# A Nanobody on a 2'-5' RNA Ligase Family Protein: Reading the Interface Mutation by Mutation

## The two chains

The target was a 2'-5' RNA ligase family protein from Burkholderiales, and the binder was a nanobody of 122 residues. Both were numbered sequentially along the chains shown here, so the nanobody numbers follow no antibody scheme.

Target sequence: MQTLYTLAYPFLAPDDAARIEAIRQAYDPRHRTVPPHFTLVFGCSAVPNSAYTTHVRGVCRAMPPLRFVCRRAMPWFEREGLAYLFLVPDEGYGDLCRLHDALNGGVLAPHLRRDIPFVPHITIGAGPDRRAVRDWSREVNRRPLEIAGSVAALTIATAKADGVSDLVRLPLAGSDSVARLRP

Starting nanobody: QVQLQESGGGSVQAGGSLTLSCAASGYTKSIFMVGWFRQAPGKENEGVAAIVPKDGSATYADSVKGRFTISRDNAKDTVYLRMNSLKPEDTAIYYCASIDWDGLGGPSTYYWGQGTQVTVSS

Here is the predicted structure of the unmutated complex.
Amino acid sequence: MQTLYTLAYPFLAPDDAARIEAIRQAYDPRHRTVPPHFTLVFGCSAVPNSAYTTHVRGVCRAMPPLRFVCRRAMPWFEREGLAYLFLVPDEGYGDLCRLHDALNGGVLAPHLRRDIPFVPHITIGAGPDRRAVRDWSREVNRRPLEIAGSVAALTIATAKADGVSDLVRLPLAGSDSVARLRP
Amino acid sequence: QVQLQESGGGSVQAGGSLTLSCAASGYTKSIFMVGWFRQAPGKENEGVAAIVPKDGSATYADSVKGRFTISRDNAKDTVYLRMNSLKPEDTAIYYCASIDWDGLGGPSTYYWGQGTQVTVSS
């Protein structure tokens, strides 16, 4: 009955990682809970761990590493709830969507949340005030962003109110035998 | 499922103080964040403050920064909103909401209280 997620922890240049972390410390009350990441499979508790892991491993063996670039922060608002600040890639967007689609096939296809369109993103802020989040977006975007990164592995994780636990790291195709992708 | 009960509302003169409470019951271990929201007559719902109960991390709307403080007592599964220097513009029904953990990018599940009235007169 464990709820499983599939995450990508991107490889980032040190200056970009530090910049993202500074923004998260200023704007994201969740920053201590999990490092910067893309979520590619949202919570699923309907598939046993072994079947889930076998499926994700199969996708990882078939999908190459990818690169992405984020050039702006953007606000995203829940209808009645929190507002968020996201980094959404403009390069690598399609590759992240293809990876998402592959992961949410097979044994996971019946469990895909179709009421939520997939937009690949890294969360860098959250709060109750939409106006404040718009101001954060403007402040972050005042200085040019060019955050280039790569994804060479996926992580299966579980999440509880008290934190995120990484269960297994699964390299994408060819990443074990090739030097890590650089931004 | 989580159930929430707000209390502590009432009437106060401008410049006064109130403390609201949000007591949670049910599956409270699923609560990742608790937020306070308010709705004045004829206005849209607006977020006021939110807290992560695990570590006490809090965020506030700009309109209440420096005047309101959100806090928690995890032994009682209760979140508080201390409101100082109240203004007539703070008049609203105040709702607490608990947010189940899906902070890895999926839609959060919200459980809302029934609300408590705060009235600030000049």
């Amino acid at each position: 009955m464990q709820t499983l997620y599939t995450l990508a922890y991107p490889f980032l240049a040190p200056d970009d990682a530090a910049r993202i972390e500074a923004i998260r410390q200023a704007y994201d009350p969740r920053h201590r809970t999990v490092p910067p990441h893309f979520t590619l499979v949202f919570g699923c508790s309907a598939v046993p761990n072994s079947a889930y892991t076998t499926h994700v491993r199969g996708v990882c063996r078939a999908m190459p590493p990818l690169r992405f670039v984020c050039r702006r922060a953007m606000p995203w608002f829940e209808r009645e709830g929190l507002a968020y600040l996201f980094l959404v890639p403009d390069e690598g967007y399609g590759d992240l969507c293809r990876l998402h689609d592959a992961l949410n096939g097979g044994v996971l296809a019946p469990h895909l949340r179709r009421d939520i369109p997939f937009v690949p993103h890294i969360t860098i802020g959250a709060g109750p005030d939409r106006r404040a989040v718009r101001d954060w977006s403007r402040e972050v975007n005042r200085r040019p962003l060019e955050i280039a990164g790569s994804v060479a592995a996926l992580t299966i994780a579980t999440a509880k109110a008290d934190g995120v636990s990484d269960l297994v790291r699964l390299p994408l195709a060819g990443s074990d035998s090739v030097a890590r992708l650089r931004p | 499922q989580v159930q929430l009960q707000e209390s502590g509302g009432g009437s106060v003169q401008a410049g006064g103080s109130l403390t609201l409470s949000c007591a949670a019951s049910g599956y409270t271990k699923s609560i990742f964040m608790v937020g306070w929201f308010r709705q004045a007559p004829g206005k849209e719902n607006e977020g006021v403050a939110a807290i992560v109960p695990k570590d006490g991390s809090a965020t506030y709307a700009d309109s209440v920064k420096g005047r309101f403080t959100i806090s928690r007592d995890n032994a009682k599964d209760t979140v508080y909103l201390r409101m100082n220097s109240l203004k007539p513009e703070d008049t609203a029904i105040y709702y607490c909401a608990s947010i189940d953990w899906d902070g890895l990018g999926g839609p959060s599940t919200y459980y809302w209280g029934q609300g408590t009235q705060v009235t600030v007169s000049s």

Everything that follows was computed, structures and outcomes alike: the predictions came from how favorably a model judged each interface, and nothing was measured at the bench.

## The site

The nanobody sat over a cleft-like patch built mostly from target loops. One wall was the target's P29 to V34 stretch, with two arginines, R30 and R32. Across from it lay E78, G81, L82 and Y84, and further round came F42 and G43, then R113 to F118. The patch mixed greasy surface with charges of both signs.

In the starting model, the binder's CDR1 placed F32 against target R30 and A161. CDR2 set D55 in a salt bridge with target R32, while K54 reached D162. CDR3 did much of the rest: W101 lay on A159 and K160, D102 hydrogen-bonded to Y5, L104 sat among Y5, L7, V34, H37 and V164, and Y110 hydrogen-bonded to E78. This was the first incumbent.

## CDR3 over the target's loops, with the edge of CDR2

Following T59W + D102K, the binder was predicted to bind the target far less tightly. In the incumbent, T59 in CDR2 rested on target P128, and D102 in CDR3 hydrogen-bonded to target Y5. D102K also reversed a charge, from negative to positive. The model could not place either new side chain reliably, so the contacts did not say why the mutant fell, or which mutation did the damage. The incumbent stayed.

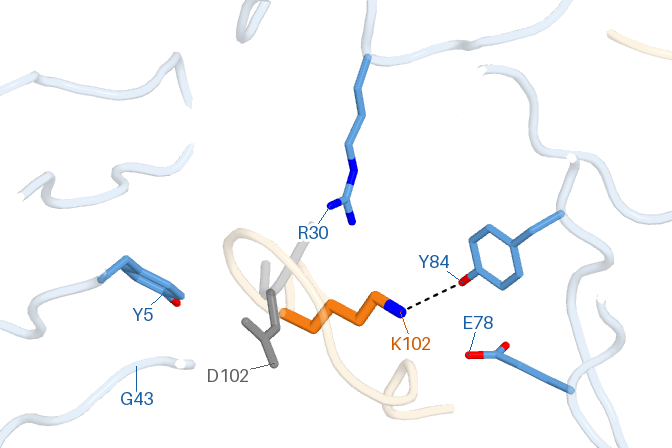
D102K in close-up, with the old side chain in gray, the new one in orange and target residues Y5, R30, G43, E78 and Y84 in blue. Dashes in these pictures mark polar contacts in a single prediction; a bond that most other predictions lack is treated as absent in the text.

G106R was worth a look, because it was predicted to improve binding to the target. G106, in CDR3, had come near target F42 without making much of it. R106 lay against F42, R113 and I116, though L104 gave up its contact with V34. A likely reason was reach: glycine has no side chain, and arginine's long one covered surface that had been left bare. It did so despite sitting near another positive charge, R113. This mutant became the incumbent.

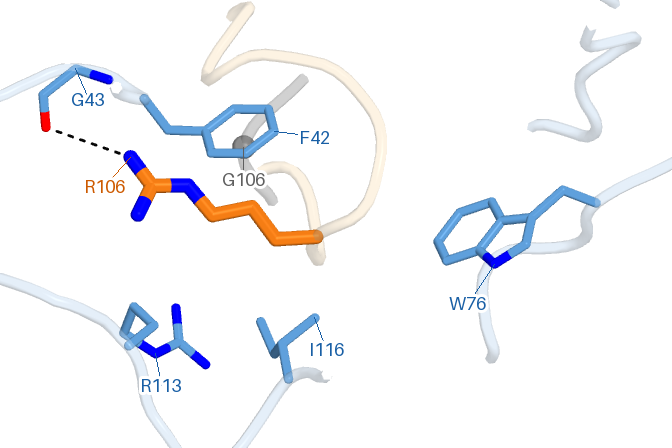
G106R in close-up, with the old binder laid onto the new pose and target residues F42, G43, W76, R113 and I116 drawn.

G103V: by prediction, a worse binder. G103 sat in CDR3 with no lasting contact to the target. V103 only grazed target Y5, R30, T33 and V164, while R106 picked up a contact with W76. Valine is bulkier and less flexible than glycine, so the loop probably paid for a side chain that earned little in return. The incumbent kept its glycine.

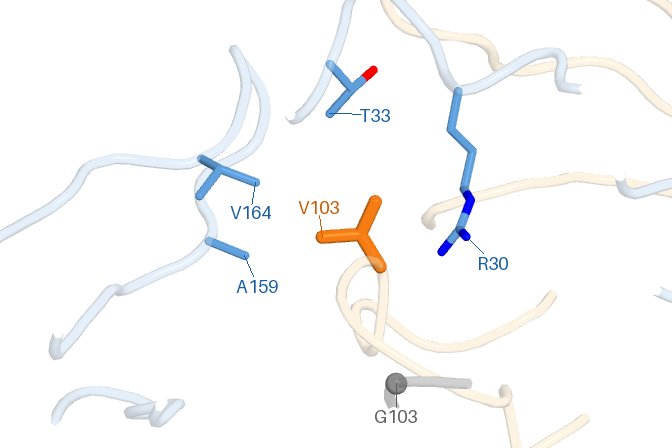
G103V in close-up, with the old binder laid onto the new pose and target residues R30, T33, A159 and V164 drawn.

With the incumbent as the baseline, L104Q raised the predicted affinity for the target. L104, deep in CDR3, had been lying on target F86 and H121. Q104 touched T123 instead, and its backbone hydrogen-bonded to H121. Elsewhere, F32 gained V164 and W101 gained L7. Glutamine is polar where leucine is oily, which probably suited the histidine and threonine there better. L104Q was carried forward.

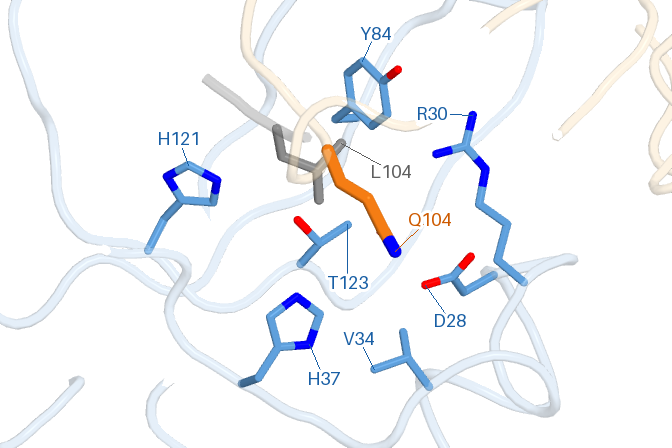
L104Q in close-up, with target residues D28, R30, V34, H37, Y84, H121 and T123 drawn.

## CDR1 and the loops beside it

Following F32Y + D102P, the binder was predicted to bind the target more tightly. F32, in CDR1, had packed against target R30, T33, A159, G163 and V164. Y32 moved to R30, L82 and Y84, and its backbone hydrogen-bonded to R30, as did that of neighboring I31. In CDR3, D102 had sat close to E78, negative beside negative. P102 removed that charge, lay on F42, and made backbone hydrogen bonds to Y5 and G43.

There were losses too: M33 let go of R30 and L82, and K54 dropped its hydrogen bond to the backbone of D162. Relief from the clash of charges may have helped, but with two mutations made together, neither could claim the gain yet. The pair became the incumbent.

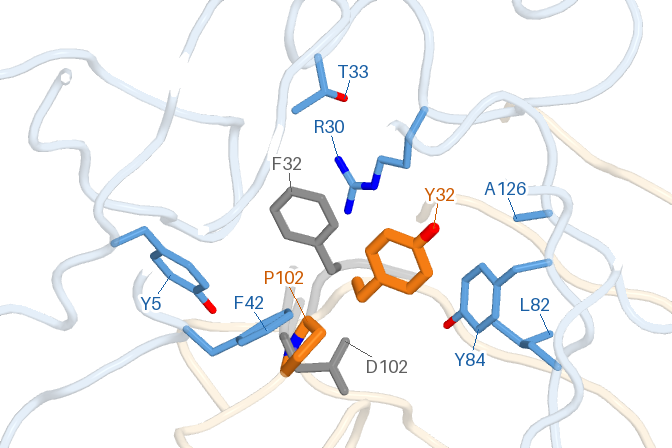
F32Y and D102P in close-up, with target residues Y5, R30, T33, F42, L82, Y84 and A126 drawn.

P53V was worth a look, because it was predicted to impair binding to the target. Position 53, in CDR2, had no lasting contact with the target before or after. The changes came next door: I31 and Y32 lost their backbone hydrogen bonds to target R30, and Y32 left L82. M33 regained R30 and L82, and K54 regained its bond to D162, but that was not enough. Proline is stiffer than valine, so the effect was probably on loop shape. P53 stayed.

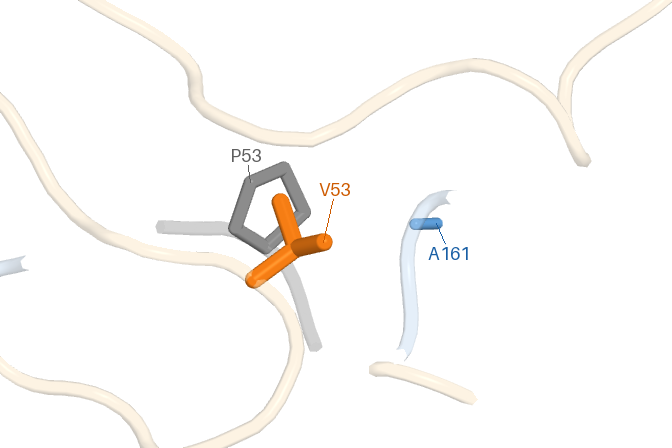
P53V in close-up, with target residue A161 drawn.

## The far end of CDR3, facing E78 and F42

S108P: by prediction, a far worse binder. S108 had made two kinds of hydrogen bond to target E78, one from its backbone and one from its side chain. P108 merely brushed E78 and Y84. Y32 also lost its packing on L82 and Y84, and I31 its bond to R30. Proline has no hydroxyl to offer an acidic residue, and that loss was the likeliest cause. The incumbent held its place.

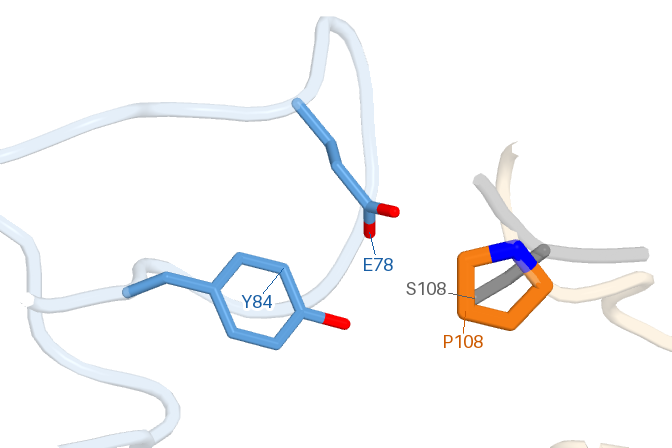
S108P in close-up, with target residues E78 and Y84 drawn.

With the incumbent as the baseline, S108L sharply lowered the predicted affinity for the target. Again both hydrogen bonds to target E78 vanished, and L108 had only glancing contact with E78 and Y84. The whole pose shifted this time, and K29 and I31 in CDR1 lost backbone bonds to A161 and R30. Leucine is larger than serine but cannot hydrogen-bond through its side chain, so it probably made a poor partner for a charged acid. Serine remained in the incumbent.

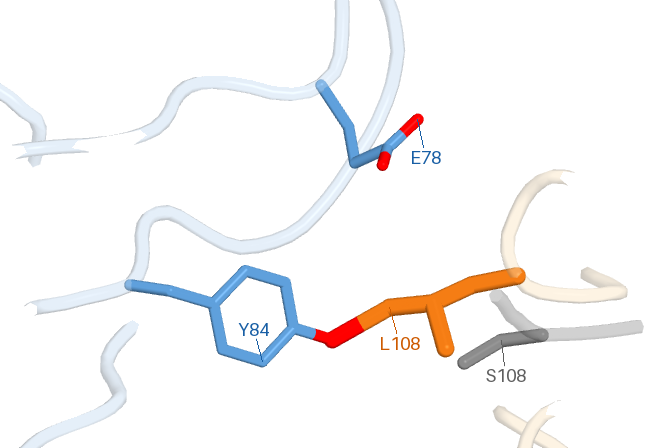
S108L in close-up, with target residues E78 and Y84 drawn.

Following R106L, the binder was predicted to bind the target less tightly. By this stage R106 lay against target R113, two positive charges side by side, so a neutral residue might have seemed a relief. L106 turned to F42 instead, but P102 lost its own contact with F42, and I31 lost its bond to R30. Leucine is shorter and cannot form polar bonds, which was probably the greater cost. R106 stayed.

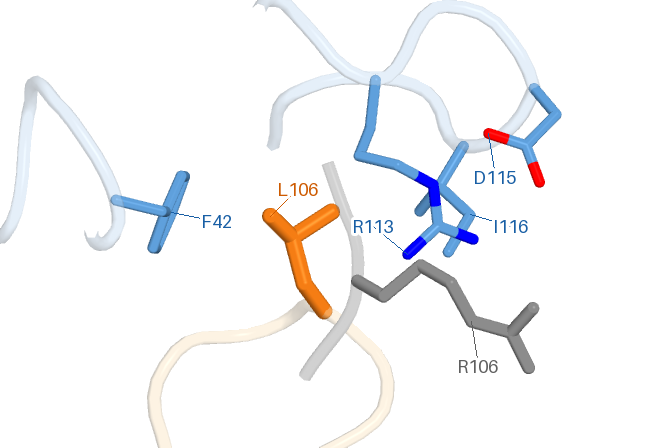
R106L in close-up, with target residues F42, R113, D115 and I116 drawn.

## CDR1 against R30, L82 and Y84

Y32F was worth a look, because it was predicted to impair binding to the target severely. The mutation removed a single hydroxyl, yet F32 kept only R30, losing L82, Y84 and the backbone bond to R30. I31 lost its bond to R30 as well, and K54's return to D162 did not make up for it. This mutant isolated one half of the earlier pair: with P102 in place, Y32 mattered a great deal. The hydroxyl had no listed bond to the target, so its polarity probably helped indirectly. The incumbent stayed.

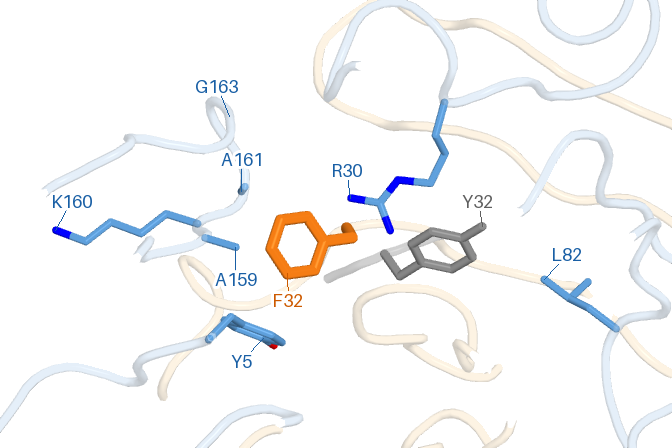
Y32F in close-up, with target residues Y5, R30, L82, A159, K160, A161 and G163 drawn.

Y32F + Q104L: by prediction, a far worse binder. F32 again kept only target R30. In CDR3, Q104 had packed on C44 and H111, with a backbone bond to G43, whereas L104 moved to Y5 and H37. W101 gained G163 but lost T33. Since Y32F alone had already cost a great deal, this mutant could not show what Q104L did, only that it brought no rescue. The incumbent was unchanged.

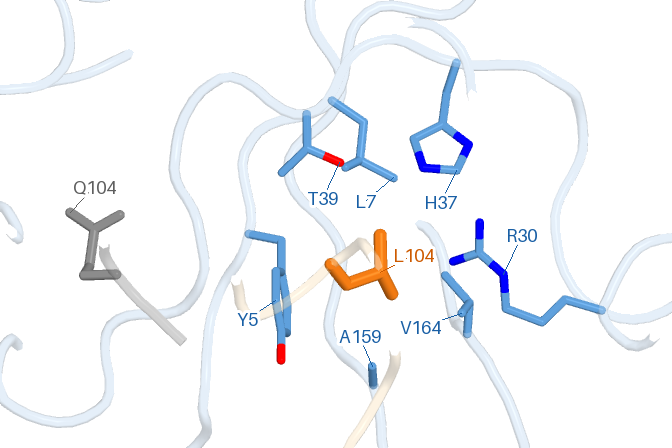
Q104L in close-up, with the old binder laid onto the new pose and target residues Y5, L7, R30, H37, T39, A159 and V164 drawn.

With the incumbent as the baseline, Y32W + S57D lowered the predicted affinity for the target. W32 covered target R30 and T33 but left L82 and Y84. In CDR2, S57 had hydrogen-bonded to R32, and D57 turned that into a salt bridge while still resting on P29. On paper that was a fair exchange, an acid for an arginine, but D55 already paired with R32. The two mutations could not be separated, and neither was kept.

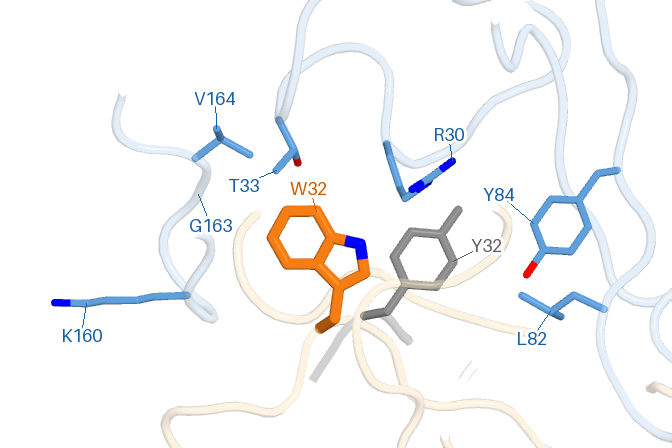
Y32W in close-up, with target residues R30, T33, L82, Y84, K160, G163 and V164 drawn.

Following Y32V, the binder was predicted to bind the target less tightly. V32 kept R30 but lost L82, Y84 and its backbone bond. M33 stepped in at R30 and L82, and W101 reached V34, yet V52 lost R30 and S57 lost P29. Valine is small and has no aromatic ring, so it probably could not span the surface that tyrosine covered. Y32 stayed.

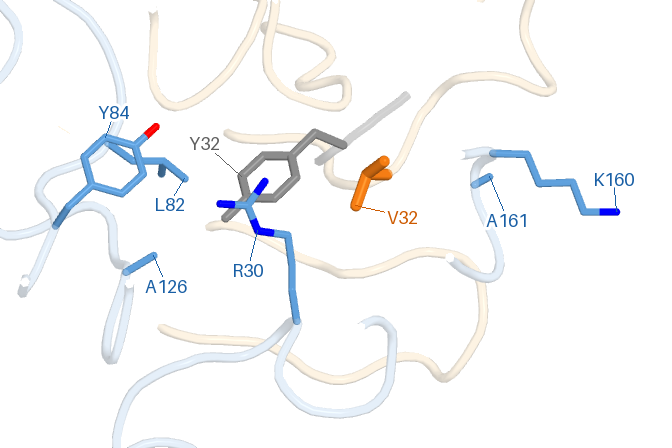
Y32V in close-up, with target residues R30, L82, Y84, A126, K160 and A161 drawn.

## Back to CDR3, then the tip of CDR2

R106Y was worth a look, because it was predicted to impair binding to the target. Y106 packed on target F42 and H121, arguably a fuller set of contacts than R106 had with R113 alone. I31 lost its bond to R30, but the contacts did not fully explain the drop. As with leucine, the positive charge was gone, and that may have been the common thread. The incumbent kept arginine.

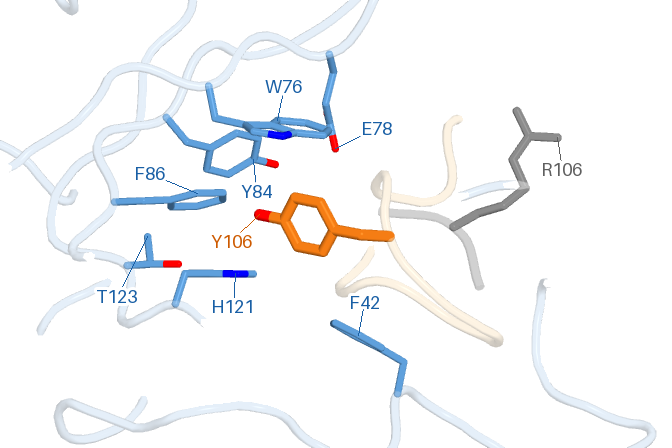
R106Y in close-up, with target residues F42, W76, E78, Y84, F86, H121 and T123 drawn.

P102L: by prediction, a far worse binder. P102 had touched target F42 and made backbone bonds to Y5 and G43. L102 swung to Y5, L7 and V164, the pose shifted, and the backbone bonds of I31 and Y32 to R30 were lost. Leucine found plenty of greasy surface, but it is more flexible than proline and probably let the loop leave its shape. P102 stayed.

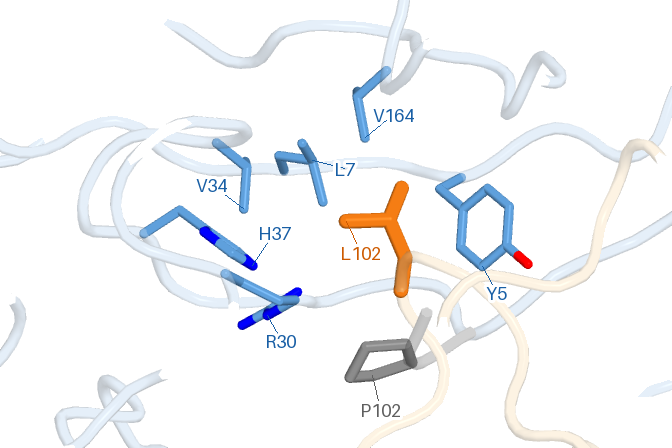
P102L in close-up, with the old binder laid onto the new pose and target residues Y5, L7, R30, V34, H37 and V164 drawn.

With the incumbent as the baseline, W101F + G103D lowered the predicted affinity for the target. W101 had spread over target Y5, R30, T33, A159 and V164, and F101 kept only Y5 and A159. D103, like the glycine before it, scarcely met the target. The smaller ring probably gave up useful surface, but the added charge at 103 came along with it, so the blame stayed shared. The incumbent survived.

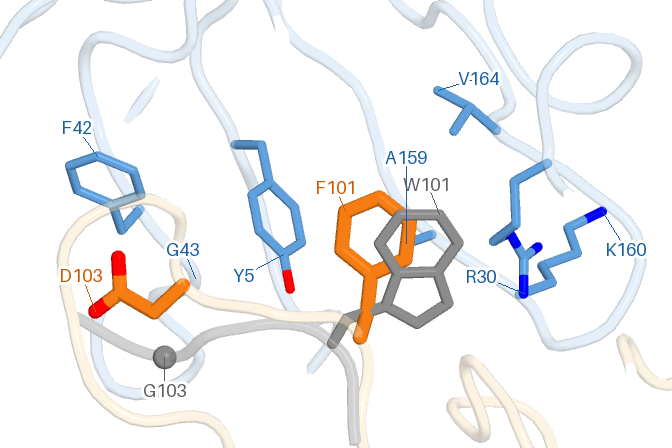
W101F and G103D in close-up, with target residues Y5, R30, F42, G43, A159, K160 and V164 drawn.

Following K54G, the binder was predicted to bind the target more tightly. K54, in CDR2, had rested on D162, a positive charge near a negative one, and G54 touched nothing. Meanwhile W101 gained a side-chain hydrogen bond to the backbone of K160 and lost T33. The contacts did not settle why losing the lysine helped; perhaps glycine's flexibility let the loop sit more easily. K54G was carried forward.

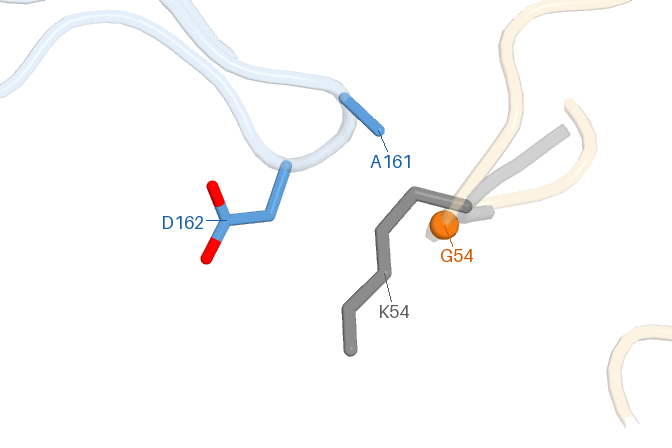
K54G in close-up, with target residues A161 and D162 drawn.

## The assembled interface

That last mutant was the overall best. It carried F32Y, K54G, D102P, L104Q and G106R, and was predicted to bind far more tightly than the starting nanobody.

Final nanobody: QVQLQESGGGSVQAGGSLTLSCAASGYTKSIYMVGWFRQAPGKENEGVAAIVPGDGSATYADSVKGRFTISRDNAKDTVYLRMNSLKPEDTAIYYCASIDWPGQGRPSTYYWGQGTQVTVSS

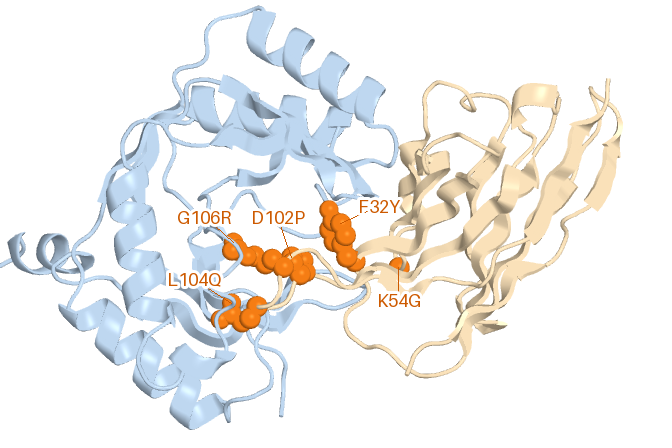
The whole final complex, with the target in pale blue, the binder in pale orange and the side chains that differ from the start as orange spheres.

## What this target wants from a binder

In CDR1, the predictions favored tyrosine at 32, resting on target R30, L82 and Y84. Phenylalanine and valine both lost ground there; tryptophan did too, though only alongside S57D.

In CDR2, they favored glycine over lysine at 54 and proline over valine at 53, neither of which depended on direct contact at the time. D55, paired with target R32, was never varied, but that acid-to-arginine match made chemical sense.

CDR3 carried most of the lessons. At 108, a small hydroxyl side chain suited target E78, and proline or leucine cost a great deal. At 106, arginine beat glycine, leucine and tyrosine; in the final model it bonded to the backbone of I116 and P117. At 104, polar glutamine beat leucine. At 102, proline beat leucine clearly, while its advantage over aspartate was seen only together with F32Y. Glycine at 103 was better than valine, and a broad aromatic at 101 looked useful, though W101F was tested only beside G103D.

What to avoid, on these predictions, was oily bulk where the target offers E78, side chains on loop glycines that gain no real contact, and changes that loosen the backbone bonds between CDR1 and R30. A longer list of contacts did not guarantee a better prediction, and only an experiment could say whether any of these nanobodies binds.